Shaping a minibinder against a bacterial sterol-binding protein

An exposed methionine, its flexible, oily side chain projecting from a helix, marks the site studied here on a bacterial sterol-binding protein. All structures and outcomes that follow are computed predictions, and none has been checked at the bench.

Target sequence: MSLELVTAGLKEKIGEDCGLGATVKFDFGDSGKLFLDATQTPNIINNDDADAQCTMVLSIENFMSMASGELDGTAAFMSGKLKIQGDMGIAMKLGPMLA

Starting minibinder: DPGEEFVALFDEFAEKKAERARRNGASPEEAERKRREFLERYSPARRALEEFARELREGEPLSPDELAELRRLIVRFFDRILDD

Backbone model:
């Protein structure tokens, strides 16, 4: 479970245009960052530590569990496994898009 | 204060646990025990909601539609827990 693998997985999952219309950063702590700029087509996906409208703080393990459907996003938030900084509305849109 | 509403939801679900026990014939002492067990088991959830309420006060407010959707998601989560 590495940053490179989850980055490639996200690129494959969302393709060139996901319709989110926003910027999101996944902050994996010491494991790095996964940045998505979905305000452009094609989407920009990289590992830069850039400012984003919504930052989702979680472990890579929990990110994978959520992407696989094993961990519900609301359950992750309520248990403290996921912290959301900035625009919660973007996070609420993003969940269904990654399913 | 919309963030405080979500913390109040947690407290409401703790009381719902006791209320369900009473409807099923539990004594007042047993109903109170069920409420305390819920509060202890899900204290991390209450802390997460408290932190979120703080962040809402300090940041950009959610729209009414976003608040309603978030409330619905939290209620659905706790409803599943009550059924367990």
């Amino acid at each position: 479970m590495s940053l490179e693998l989850v980055t490639a997985g996200l690129k494959e999952k969302i393709g060139e245009d996901c319709g989110l219309g926003a910027t999101v950063k996944f902050d994996f702590g010491d494991s790095g960052k996964l940045f998505l700029d979905a305000t452009q087509t094609p989407n920009i996906i990289n590992n830069d530590d850039a400012d984003a409208q919504c930052t989702m703080v979680l472990s890579i393990e929990n990110f994978m569990s959520m992407a696989s459907g094993e961990l519900d996003g609301t359950a992750a938030f309520m248990s403290g496994k996921l912290k959301i900084q900035g625009d919660m509305g973007i996070a609420m849109k993003l969940g269904p898009m990654l399913a | 204060d919309p963030g405080e509403e979500f913390v109040a939801l947690f407290d409401e679900f703790a009381e719902k646990k006791a209320e369900r026990a009473r409807r099923n014939g539990a004594s007042p002492e047993e109903a109170e025990r069920k409420r305390r067990e819920f509060l202890e088991r899900y204290s991390p959830a209450r802390r997460a909601l408290e932190e979120f309420a703080r962040e809402l006060r300090e940041g950009e407010p959610l729209s009414p539609d976003e608040l309603a959707e978030l409330r619905r998601l939290i209620v659905r989560f706790f409803d599943r827990i009550l059924d367990d």

That methionine is the target's Met78. Nearby, the target offers nonpolar Phe77, Met88 and Met92, a short strand, and a loop containing Gly86 and Asp87. The binder faces them with its second and third helices and the connecting loop. Each mutant is made from the best design so far and compared with it.

Does E55S with F77I leave predicted binding unchanged? No, it falls sharply. The binder's Phe77, in the third helix, rests against the target's Thr74, Ala75 and Met78, while Glu55, in the second, grazes target Ile84. The mutant cannot be placed reliably. Losing the broad aromatic ring is a plausible cause, though the two changes are not separated.

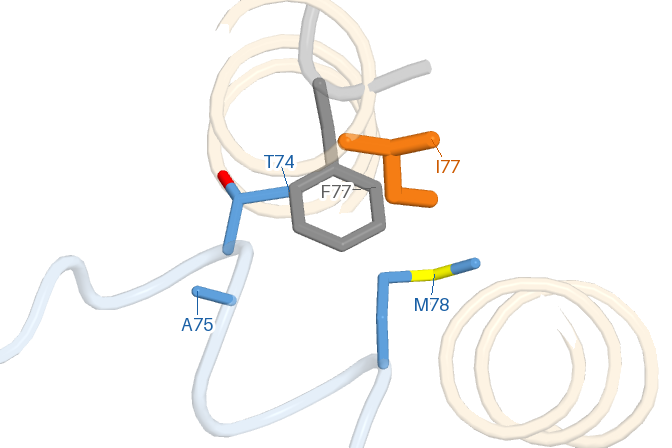
F77I overlaid on the earlier pose, with the old side chain gray, the new one orange, and target Thr74, Ala75 and Met78 blue. Dashes in these pictures mark polar contacts in a single prediction; the description keeps to bonds found in a majority of the models.

Would F77W bind less well than the starting design? No, it is predicted to bind better, and it is kept. Tryptophan meets the same target residues as phenylalanine: Thr74, Ala75 and Met78. Its larger ring system probably covers that patch more fully.

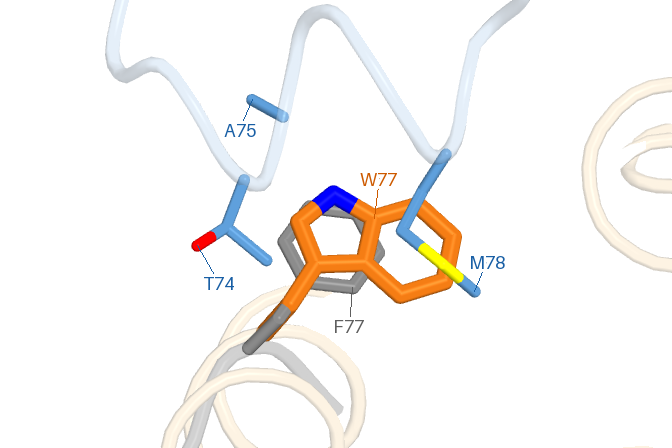
F77W beside target Thr74, Ala75 and Met78.

Is E51D with E60F an upgrade? Yes, predicted binding improves, and both changes carry forward. In the binder's loop, Glu60 sits near the target's similarly negative Asp87, whereas Phe60 lies against target Gly86 and Asp87. Trading repulsion for packing is the likely benefit, although binder position 51 also changes, giving up a faint touch on target Lys83.

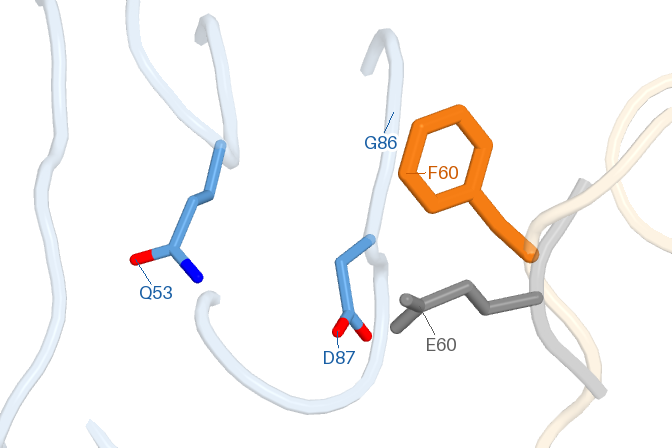
E60F with target Gln53, Gly86 and Asp87.

Does E69K with F78V leave binding as it is? No, modelled binding drops steeply. In the third helix, Lys69 leans on target Met92 just as glutamate does, but Val78 loses the phenylalanine's contact with target Met78. Valine's short reach is the more visible suspect, though the charge reversal may contribute.

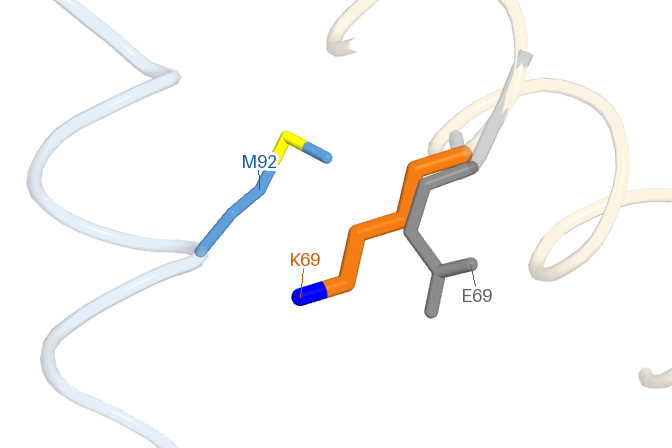
E69K next to target Met92.

Would A45V bind less well than the best design so far? Yes, far less well in the prediction. Ala45, in the second helix, nestles against target Met78, and their backbones share a hydrogen bond. With valine, no dependable complex emerges. So close an approach probably leaves no room for a branched side chain.

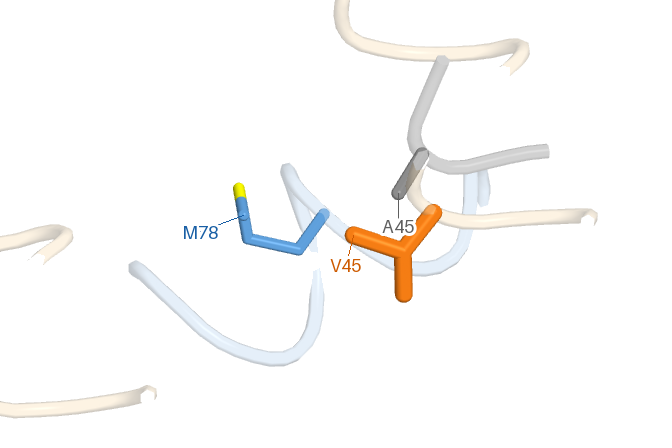
A45V beside target Met78.

Is E55D an upgrade? No, it is a predicted sideways move and is not kept. In the current design, binder Glu55 hydrogen-bonds to the backbone of target Gly86, while the shorter aspartate only brushes target Ile84. That bond seems to add little here.

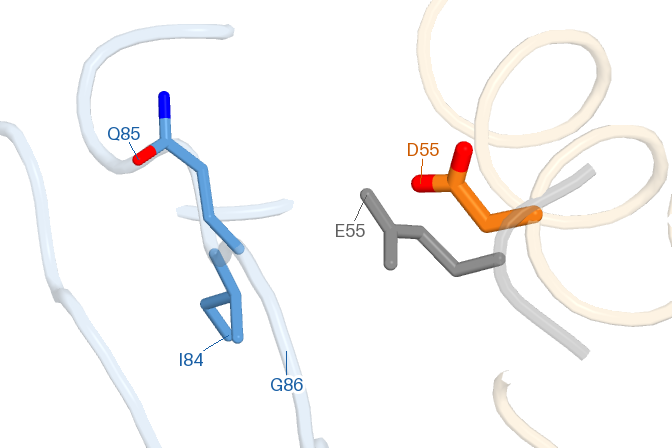
E55D with target Ile84, Gln85 and Gly86.

Does E55N with I74F leave binding unchanged? No, computed binding goes up, and both are adopted. Binder Asn55 preserves the bond to target Gly86. In the third helix, Ile74 touches only target Met78, but Phe74 also reaches target Thr74 and Phe77. Elsewhere, binder Glu66 gains contact with target Met92. Wider aromatic packing may explain the gain, but neither change is tried alone.

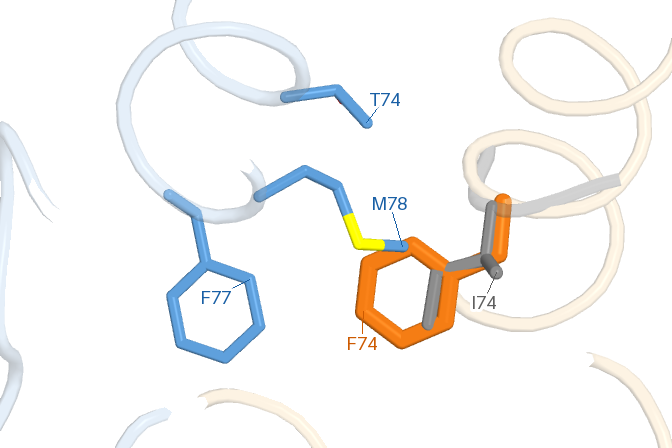
I74F among target Thr74, Phe77 and Met78.

Would R80N bind less well? No, it is expected to bind about as well, and arginine stays. Arg80, in the third helix, forms a salt bridge with target Asp72 in the starting design, but by now has no stable partner. Asparagine finds none either, so there is apparently little to lose.

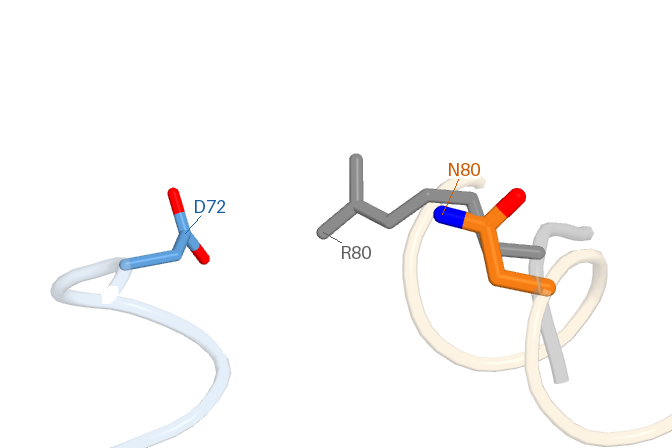
R80N near target Asp72.

Is L49K with F52M an improvement? No, it is a large predicted downgrade. From the second helix, Leu49 contacts target Met78 and Phe52 contacts target Met88, and the mutant has no trustworthy bound arrangement. Burying a lysine's charge against methionine is probably costly, though the lost ring could matter too.

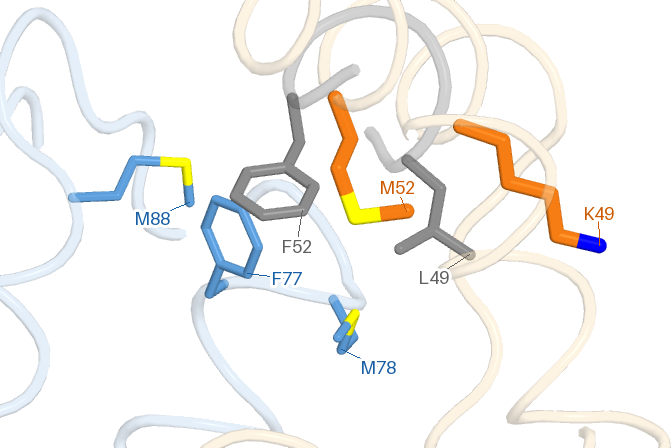
L49K and F52M facing target Phe77, Met78 and Met88.

Do A48M, E66R, L70F and L73G together leave binding unchanged? No, predicted binding plunges. Beforehand, binder Ala48 sits against target Phe77, binder Glu66 and Leu70 meet target Met92, and binder Leu73 skims target Thr74. Afterwards the binder's placement is uncertain. Larger side chains may crowd the interface, and glycine may loosen the third helix, but no single cause can be picked out.

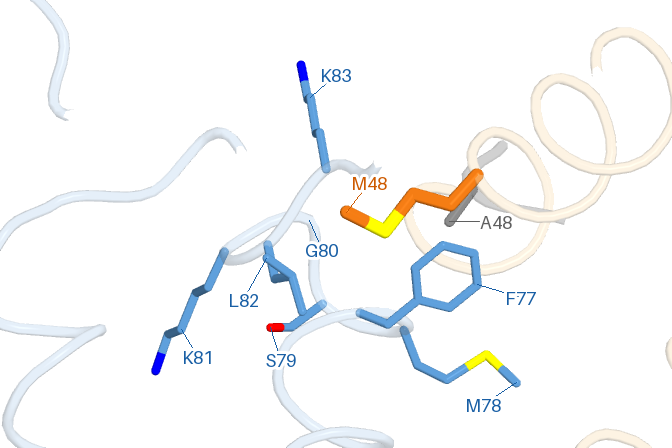
A48M overlaid on the earlier pose, beside the target stretch from Phe77 to Lys83.

Would F52L bind less well? No, it is modelled to bind better and joins the design. Binder Leu52 keeps the contact with target Met88 and adds target Phe77. A compact hydrophobic side chain may fit this space more comfortably than a rigid ring.

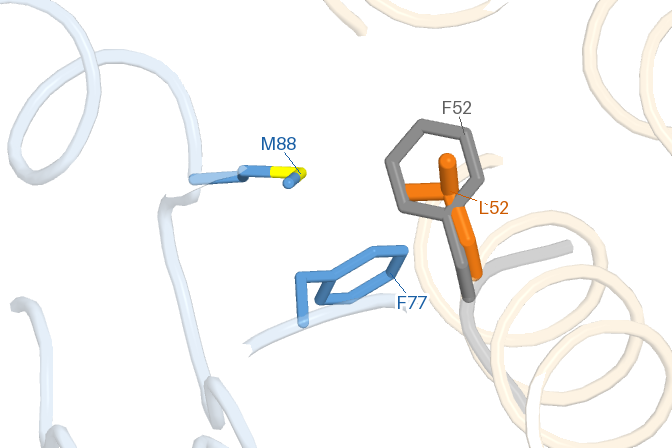
F52L with target Phe77 and Met88.

Is S43G an upgrade? No, predicted binding stays about level, and serine remains. Neither residue at this second-helix position holds a contact with the target, which fits the lack of effect.

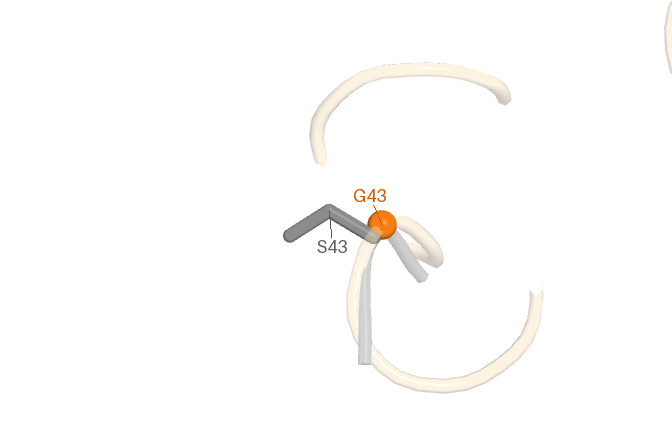
S43G, with no target residue near enough to draw.

Do L39R, Y42H, D51R and I81V leave binding where it is? No, computed binding rises, and all four carry forward. Unlike aspartate, Arg51 in the second helix lies against target Lys83, despite their shared positive charge. Binder positions 39, 42 and 81 make no lasting target contact before or after. Packing between the long side chains may help, but the contacts do not settle the source of the gain.

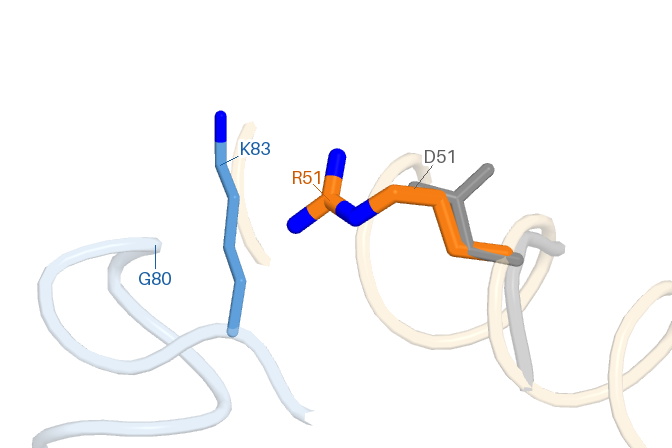
D51R near target Gly80 and Lys83.

Would a mutant with A48M, L52G, F60I and L70R bind less well? Yes, much less well by prediction. The replaced residues all touch the target: Ala48 at its Phe77, Leu52 at its Met88, Phe60 at its Gly86 and Asp87, and Leu70 at its Met88 and Met92. No convincing complex remains. Removing one leucine and putting a charge in place of another could spoil the packing on the methionines, and A48M may again crowd it.

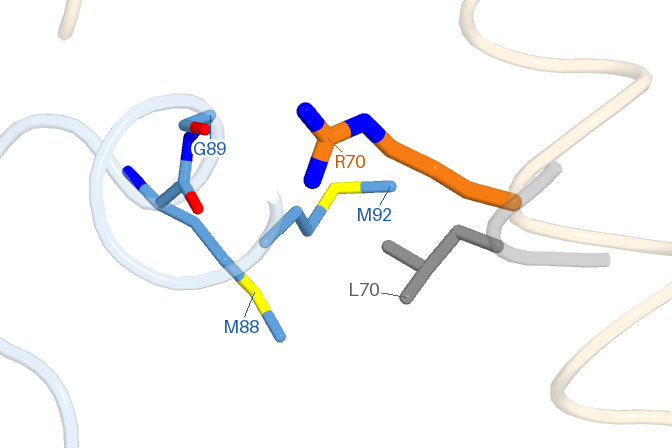
L70R overlaid on the earlier pose, with target Met88, Gly89 and Met92.

Is the combination of P44G, R51E, N55Q and F60R an upgrade? No, it is a sideways move in the model and is set aside. Binder Arg60 gains a salt bridge with target Asp87, and binder Gln55 bonds to the backbone of target Ile84 instead of Gly86. Meanwhile, binder position 44 trades packing on target Ser79 for a graze of Met78, and binder positions 51, 62 and 66 let go of target Lys83, Met88 and Met92, respectively. Gains and losses may cancel.

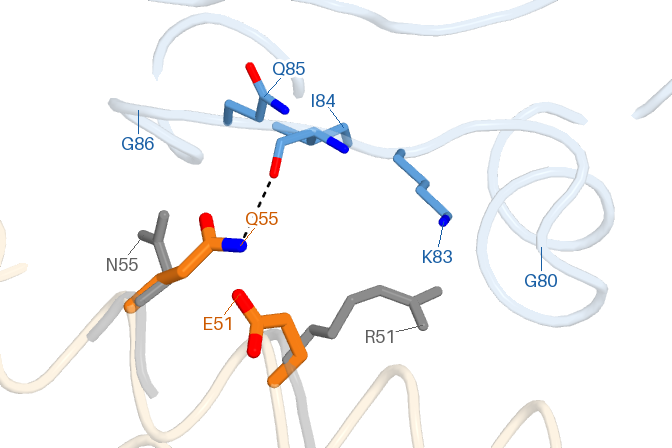
N55Q and R51E with target Gly80, Lys83, Ile84, Gln85 and Gly86.

Does E5P leave binding unchanged? Yes, the prediction is about the same, and glutamate is retained. Proline can disrupt a helix, but this position lies near the start of the binder's first helix, and neither residue engages the target.

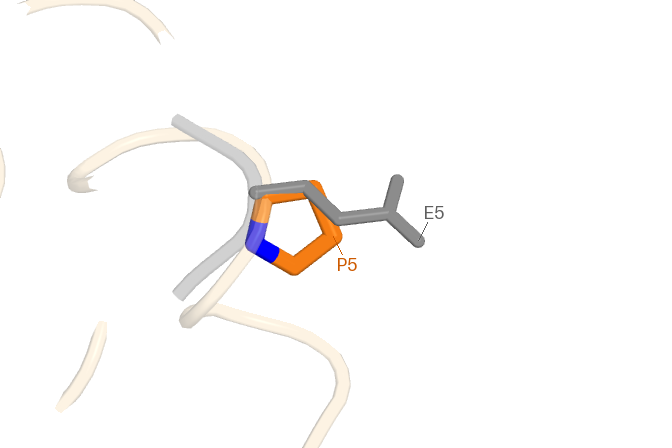
E5P, with no target residue within drawing range.

Would A45I with L70G bind less well? Yes, predicted binding is far weaker. Binder Ala45 provides the backbone bond to target Met78, and binder Leu70 spans target Met88 and Met92. The mutant's position cannot be pinned down. Isoleucine may obstruct the close approach, as suspected for valine, while glycine removes the leucine's packing surface.

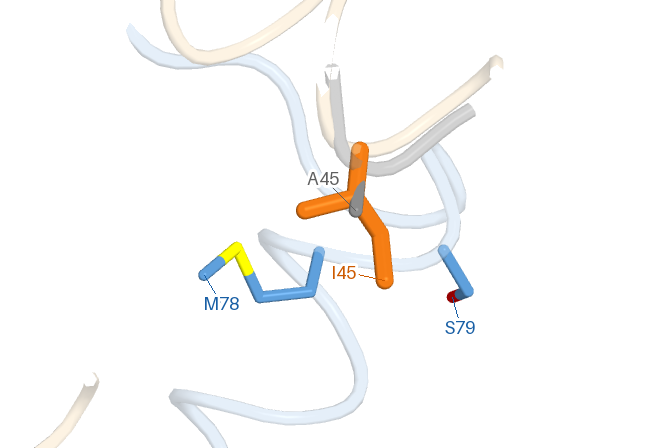
A45I beside target Met78 and Ser79.

Is A48G with N55R an upgrade? No, it is a predicted downgrade. Without alanine's methyl group, binder Gly48 scarcely reaches target Phe77. Binder Arg55 bonds to the backbone of target Ile84 instead of Gly86 and leans on target Gln85, while binder Arg51 loses target Lys83. The new contacts apparently fail to repay the lost ones.

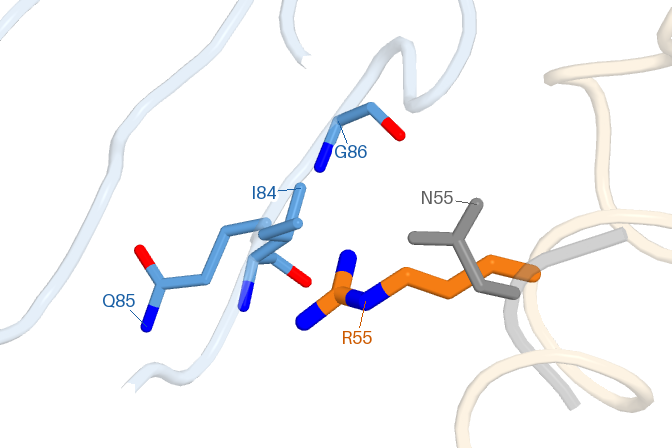
N55R with target Ile84, Gln85 and Gly86.

The best design overall differs from the start by L39R, Y42H, E51R, F52L, E55N, E60F, I74F, F77W and I81V. It is predicted to bind far better, and its interface is modelled with confidence.

Final sequence: DPGEEFVALFDEFAEKKAERARRNGASPEEAERKRREFRERHSPARRALERLARNLREGFPLSPDELAELRRLFVRWFDRVLDD

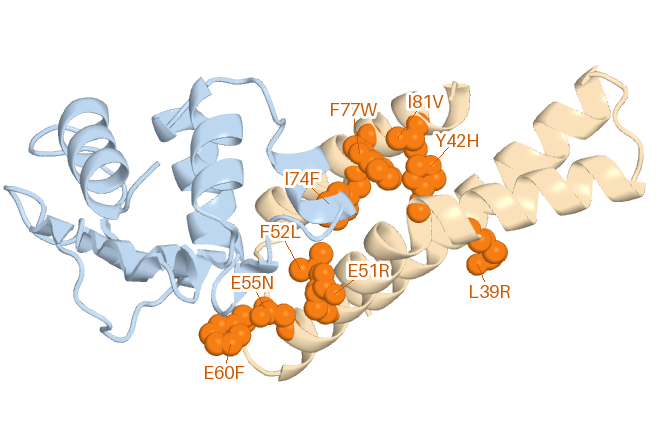
The final complex, with the target pale blue, the binder pale orange, and side chains that differ from the start as orange spheres.

The predictions favor a binder that surrounds the target's Met78 with nonpolar side chains: a small alanine at 45, where the backbones meet, leucine at 49, and aromatics at 74, 77 and 78. Tryptophan at binder position 77 is supported by a single change, as is leucine at 52, which joins binder Leu62 and Leu70 over the target's Met88 and Met92 patch.

Around that core, the favored binder has alanine at 48 against target Phe77, phenylalanine at 60 over the target's loop, a hydrogen-bonding asparagine at 55 and a long arginine at 51, although another combination at the last three positions fares about as well. The predictions argue against branched side chains at binder position 45. Less directly, since the evidence comes from combined changes, they also discourage shrinking the aromatics around target Met78, placing an acid beside target Asp87, resizing binder Ala48, and replacing the interface leucines with charged residues or glycine.